Substitutions in a minibinder designed against 7,8-dihydroneopterin aldolase

The target was 7,8-dihydroneopterin aldolase, an enzyme of folate biosynthesis, from bacteria of the candidate phyla. Its site combined aromatic side chains on strands with a short helix and neighbouring loops.

Target sequence: MVSDKLFLEDVRFYGRHGVTRAEQAVGAWFSVDVELALDLTVAARTDSLGETVDYGTVARRIVEIGMRDRVNLIERLAGLIAEALLRDLPTQEVCVRVRKLTPPLEGLTGTPGVELTRRRS

Starting sequence of the 94-residue binder: SWKDSGLTKEQVEQAVKEMVEGFDKLIANPEADEEDLRILKYNAIRALAMSYGVSVKKAKRVFEEKLKEVKGQGSPMKQLKLAFQKSVKELDAQ

In silico complex, binder last:
Amino acid sequence: MVSDKLFLEDVRFYGRHGVTRAEQAVGAWFSVDVELALDLTVAARTDSLGETVDYGTVARRIVEIGMRDRVNLIERLAGLIAEALLRDLPTQEVCVRVRKLTPPLEGLTGTPGVELTRRRS
Amino acid sequence: SWKDSGLTKEQVEQAVKEMVEGFDKLIANPEADEEDLRILKYNAIRALAMSYGVSVKKAKRVFEEKLKEVKGQGSPMKQLKLAFQKSVKELDAQ
């Protein structure tokens, strides 16, 4: 089984995701972490860009989804990102973690988030 | 002020633009209510803190000062918009 991973942490974008009218109108800051299951044996040995995935492309795709789509739940946002990465990249498994950095929660100092894993069927 | 918030100037400028557009949408919405006002105020304060790399306490203080300056200028939603815009100007200058 593939144990190597490519990962990105803290990919940020401003998006209009949420269930309240105010959130949907004015938006919030979001942060996304991803892990892509990949076999990196050849890239690690040969220093060849063709044997890995360009993490810049992954980051741009995450931001594109986060800024273009509008969803009610961060669970749905994480699912959309995972589905897109599985579809577009040579990975069999992705783990996506989404955090809403500026939630409209009075008195809350925590950061709500979800983490989900999806595999190619 | 704290331009090393982990955000680019372009990201911050876009976020501010999106928020102003959102204020205008809510001002124009006849169904907007007291809950929308409350949530919007908290969103705006936290977004200012994140965008300019300042504490939530400082962002709130600045916002409340600007809100006093615009008291009585239009609807409560418009007053929040004006306070937000003034807060952006002050925090961006620091």

All structures and binding effects described here were predicted computationally, and none is an experimental finding. Each variant was built on and compared with the parent, the best design at that point.

The Q14H/A15S variant was predicted to keep about the same affinity. In binder helix 1, histidine lay against target M67, which glutamine had only grazed, while serine retained alanine's packing on target Y14 and W29. Contacts from binder E18 to target R16 and binder M19 to target Y14 loosened, possibly offsetting any gain. The starting design remained the parent.

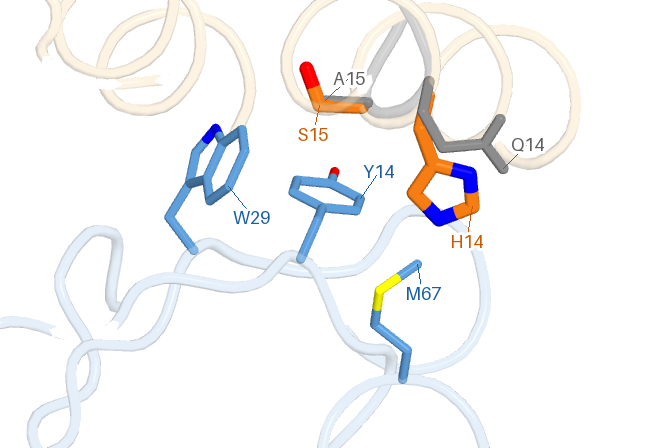
Q14H/A15S, with old side chains in gray, new ones in orange and target Y14, W29 and M67 in blue. These views use one predicted model apiece and draw its polar contacts as dashes; the text counts only contacts that most of the models share.

The net prediction for N43L was improved binding. Asparagine in helix 2 had packed only on target P104, whereas leucine also reached target A22, E23 and V26. A nonpolar side chain probably suited this largely hydrophobic patch better than an amide, which is costly to bury without hydrogen bonds. N43L was carried forward.

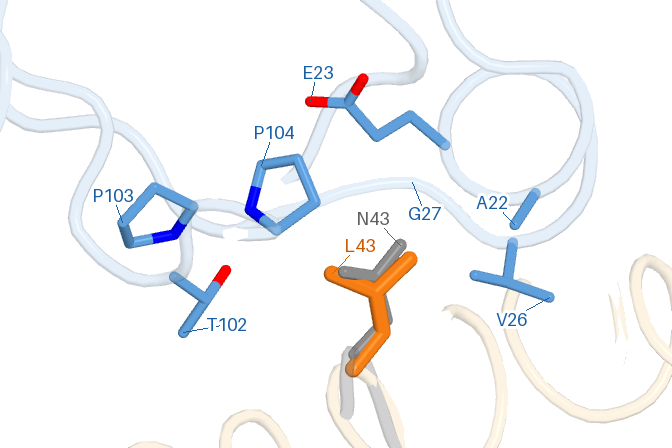
N43L among target A22, E23, V26 and P104.

With S51A introduced, the parent was expected to remain the better binder. Serine in helix 2 had formed a hydrogen bond to target W29, whose indole NH can donate to a hydroxyl, but alanine scarcely reached it. Loss of that bond was the likely cost, and serine was retained.

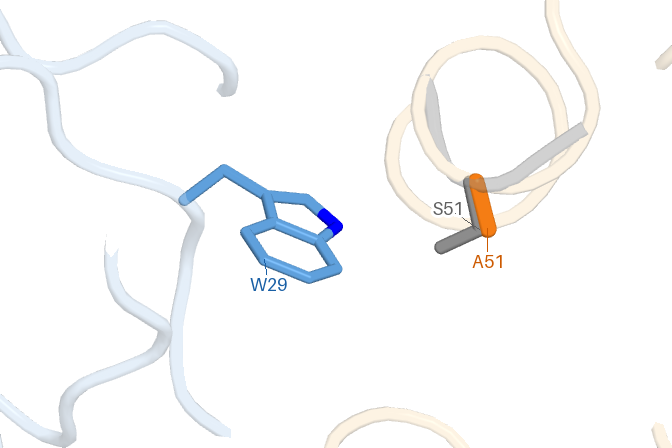
S51A beside target W29.

For E31R, the affinity prediction came back essentially flat. This binder loop residue bonded to target R21 through the backbone, so the hydrogen bond survived. Arginine brought a like charge near R21, perhaps balanced by new contacts from binder Y42 and R46 to target E106 and P103, respectively. The parent was kept.

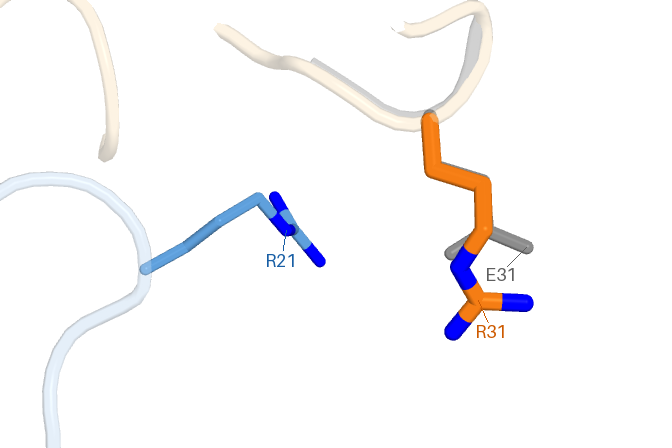
E31R beside target R21.

When E18M was modelled, it appeared to enhance binding. Glutamate in helix 1 had packed on target Y14 and R16 and formed a salt bridge with the latter. Methionine gave up the bridge but lay against both residues, with a backbone hydrogen bond to R16, and binder M19 regained contact with target Y14. Nonpolar cover for the ring and the arginine stem may have been worth more than the charge pair. E18M joined N43L in the parent.

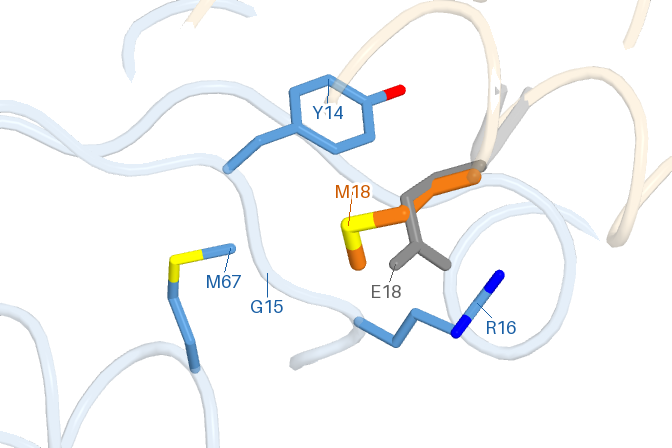
E18M with target Y14, G15, R16 and M67.

The L40S/M50V variant gained predicted affinity. In helix 2, serine largely relinquished leucine's contact with target V26, while valine met target W29, L101 and T102 as methionine had. Binder D33 gained a salt bridge to target R21, and binder Q14 lost its packing on target M67. Valine may have filled its site with less loss of flexibility, but neither substitution was tested alone, so neither could be credited. Both were carried forward.

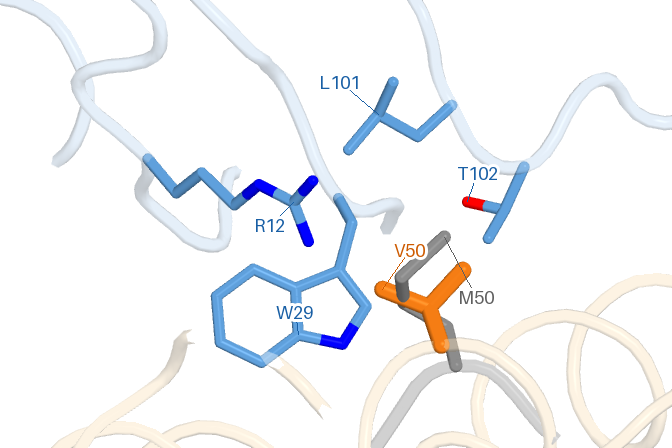
M50V with target R12, W29, L101 and T102.

The net prediction for A15M/G22L was much poorer binding. In the parent's helix 1, A15 rested on target Y14 and W29, and G22 skimmed target R16, A25 and V26. The variant could not be placed reliably on the target, so its contacts were unknown. Added bulk at one or both positions may have kept the helix from seating, and the pair was dropped.

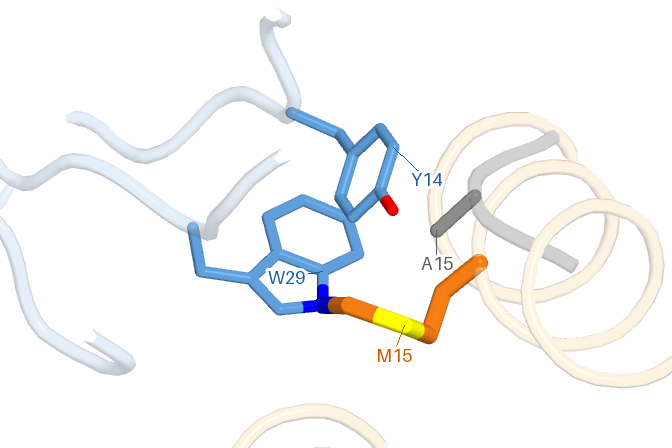
The site of A15M, with target Y14 and W29.

With A15E introduced, the variant was expected to roughly match the parent as a binder. Glutamate kept the contacts with target Y14 and W29, suggesting some room at this position. Binder R38 gained a salt bridge to target E106, while binder M19 drew away from target Y14. Alanine was retained.

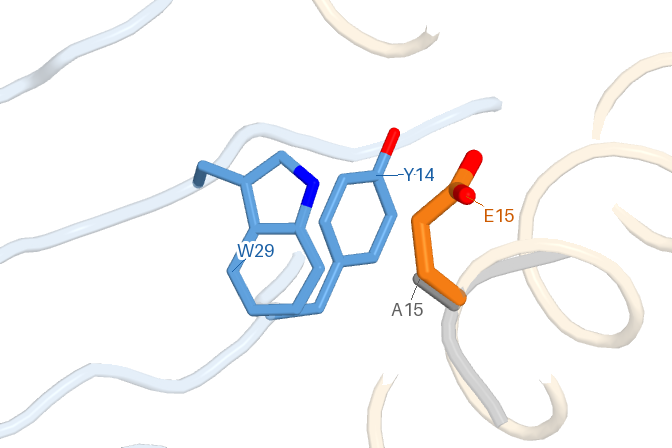
A15E against target Y14 and W29.

For M19Y/D33L, predicted affinity went down. Tyrosine in helix 1 met target Y14 and V26 as methionine had, but leucine in the following loop could not preserve aspartate's salt bridge to target R21. Either the missing charge or the bulkier, more rigid ring could have been responsible. Neither substitution was kept.

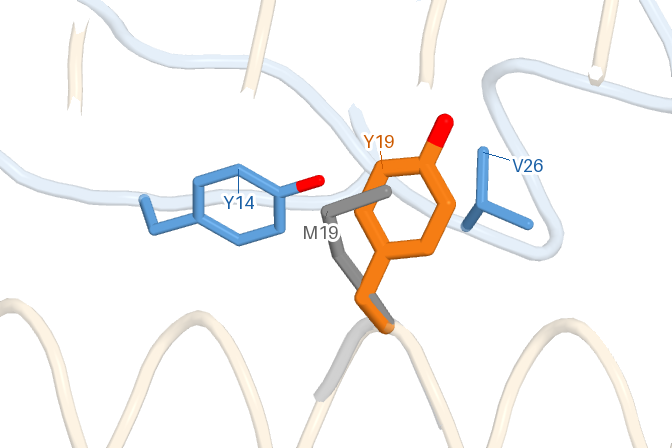
M19Y with target Y14 and V26.

When M19A was modelled, it appeared to leave binding largely unaffected. Alanine fell almost out of reach of target Y14 and V26, and binder L43 lost its packing on target P104. The contacts did not explain why these losses were tolerated. The parent was unchanged.

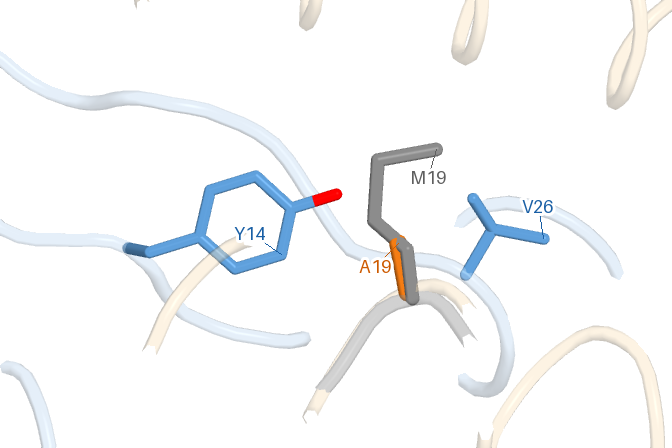
M19A with target Y14 and V26.

The A32V/A47T variant roughly kept its predicted affinity. Binder loop position 32 remained at the fringe of target R21, while threonine in helix 2 turned a glancing contact with target Y14 into packing. Binder M19 lost contact with that ring and binder D33 lost its bridge to target R21, possibly cancelling the benefit. The pair was not adopted.

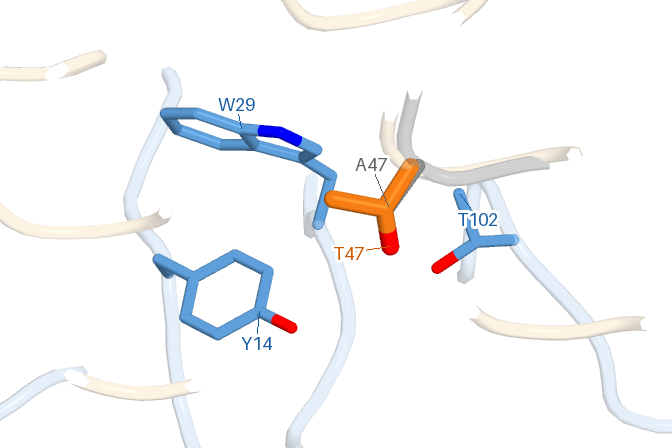
A47T with target Y14, W29 and T102.

The net prediction for R46T was little change in binding. Threonine in helix 2 preserved the packing on target T102 but lost arginine's hydrogen bond to the backbone of target L108. That bond may have contributed little, although binder Q14 also regained contact with target M67. Arginine stayed.

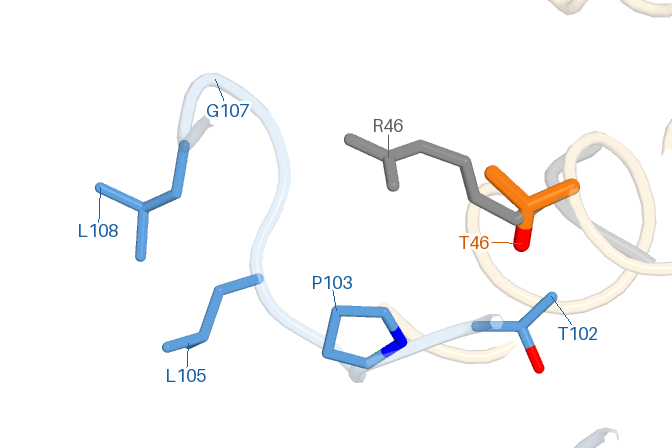
R46T beside the target loop containing T102, P103 and L108.

With D36Q introduced, predicted binding was about level with the parent's. Glutamine in helix 2 still lay against target R21 but traded the salt bridge for a hydrogen bond to the backbone of target A22. Binder D33 also lost its bridge to R21, while binder E31 formed one, suggesting that neighbouring acids could stand in for each other. The parent was kept.

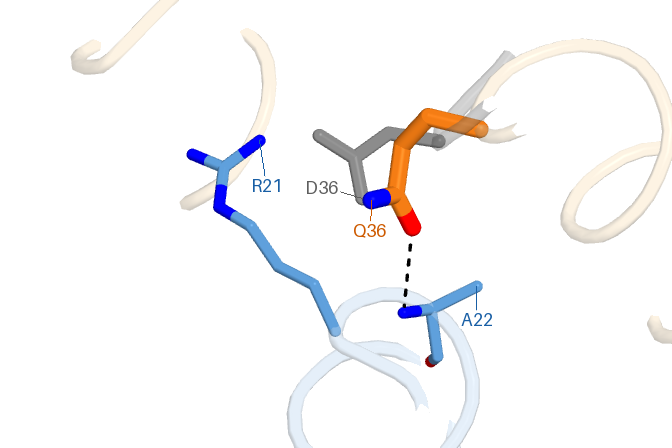
D36Q with target R21 and A22.

For I39R, computed affinity stayed about flat. Isoleucine in helix 2 had contacted target T20, A22 and P104. Arginine kept T20 and P104, plausibly through its aliphatic stem, and binder D33 lost its bridge to target R21. The substitution was not adopted.

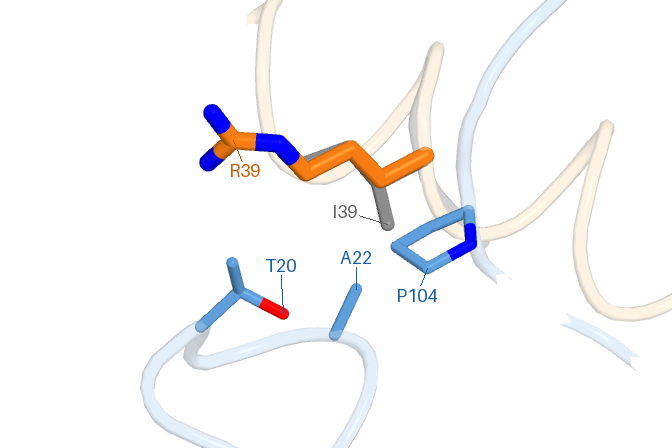
I39R with target T20, A22 and P104.

When G22K was modelled, it appeared to impair binding severely. No reliable bound arrangement emerged. Glycine had lain near target R16, A25 and V26, where lysine would add both bulk and a positive charge close to the arginine. Since the variant containing uncharged G22L fared similarly, crowding was the simpler inference. Glycine was retained.

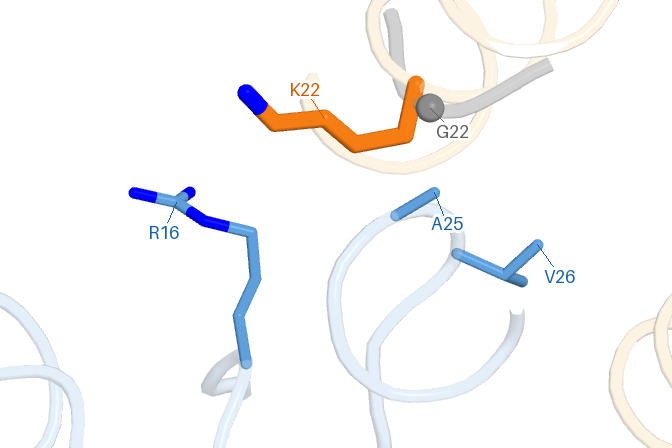
The site of G22K, with target R16, A25 and V26.

The S40V/S51F variant suffered a large loss of predicted affinity. Valine packed more closely than serine on target A22 and V26, and phenylalanine met target Y14 and W29. However, the hydrogen bond to W29 disappeared, as did the contact of binder I39 with target T20. Removal of the hydroxyl probably contributed, as with S51A, though crowding by either new side chain could have added to the loss. Both serines stayed.

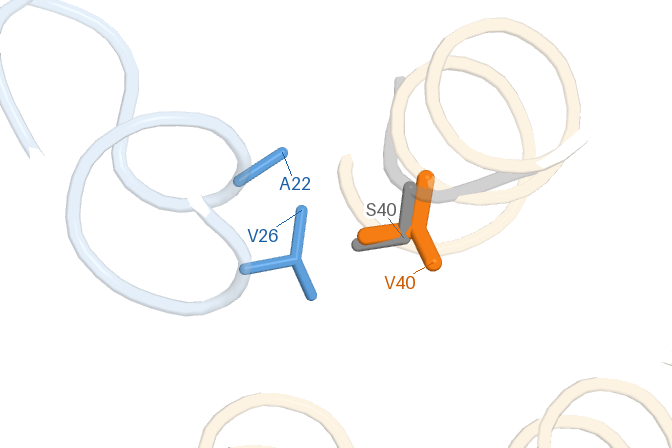
S40V with target A22 and V26.

The net prediction for Q11M was essentially unchanged binding. Glutamine in helix 1 had bonded to the backbone of target R12, whereas methionine rested against target R12 and W29. Binder R38 also gained a salt bridge to target E106. The new contacts seemed an even exchange for the hydrogen bond, and the parent was kept.

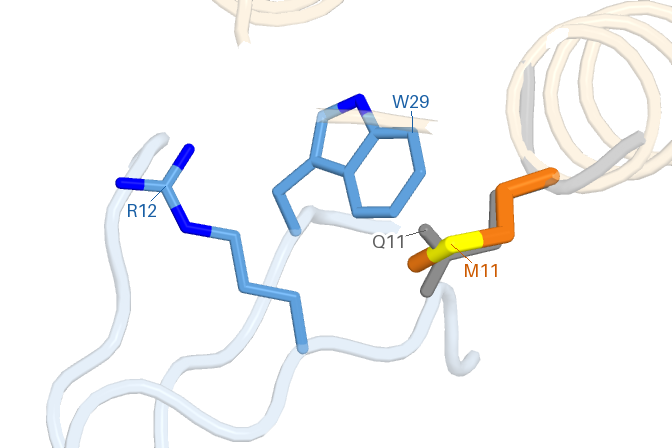
Q11M with target R12 and W29.

The best design overall was E18M/L40S/N43L/M50V, which was predicted to bind far better than the starting design and had a confidently modelled interface.

Final sequence: SWKDSGLTKEQVEQAVKMMVEGFDKLIANPEADEEDLRISKYLAIRALAVSYGVSVKKAKRVFEEKLKEVKGQGSPMKQLKLAFQKSVKELDAQ

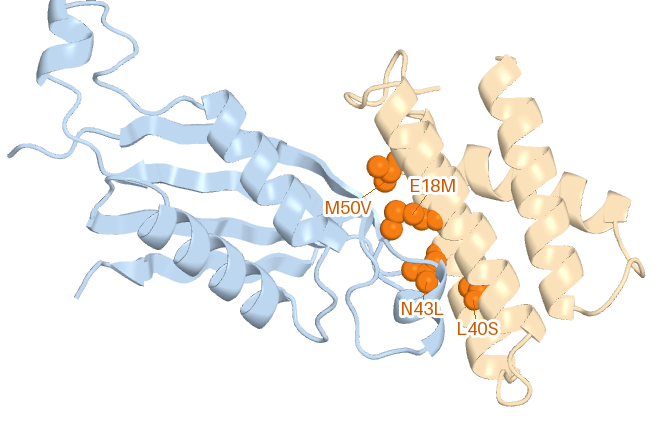
The final complex, with the target in pale blue, the binder in pale orange and side chains that differ from the start as orange spheres.

Taken together, the predictions favored nonpolar side chains at two binder positions: leucine at 43, between target V26 and P104, and methionine at 18, across target Y14 and R16. Valine at binder position 50, against target W29, L101 and T102, was favored in combination with serine at 40. The clearest polar preference was for serine at binder position 51, hydrogen-bonded to target W29. Acidic binder residues surrounded target R21, although no single salt bridge appeared essential, and binder positions 11, 15, 19, 39 and 46 each tolerated at least one substitution without gain. The predictions argued against removing the hydroxyl at binder position 51, combining M19Y with D33L, or replacing binder G22 with a large side chain.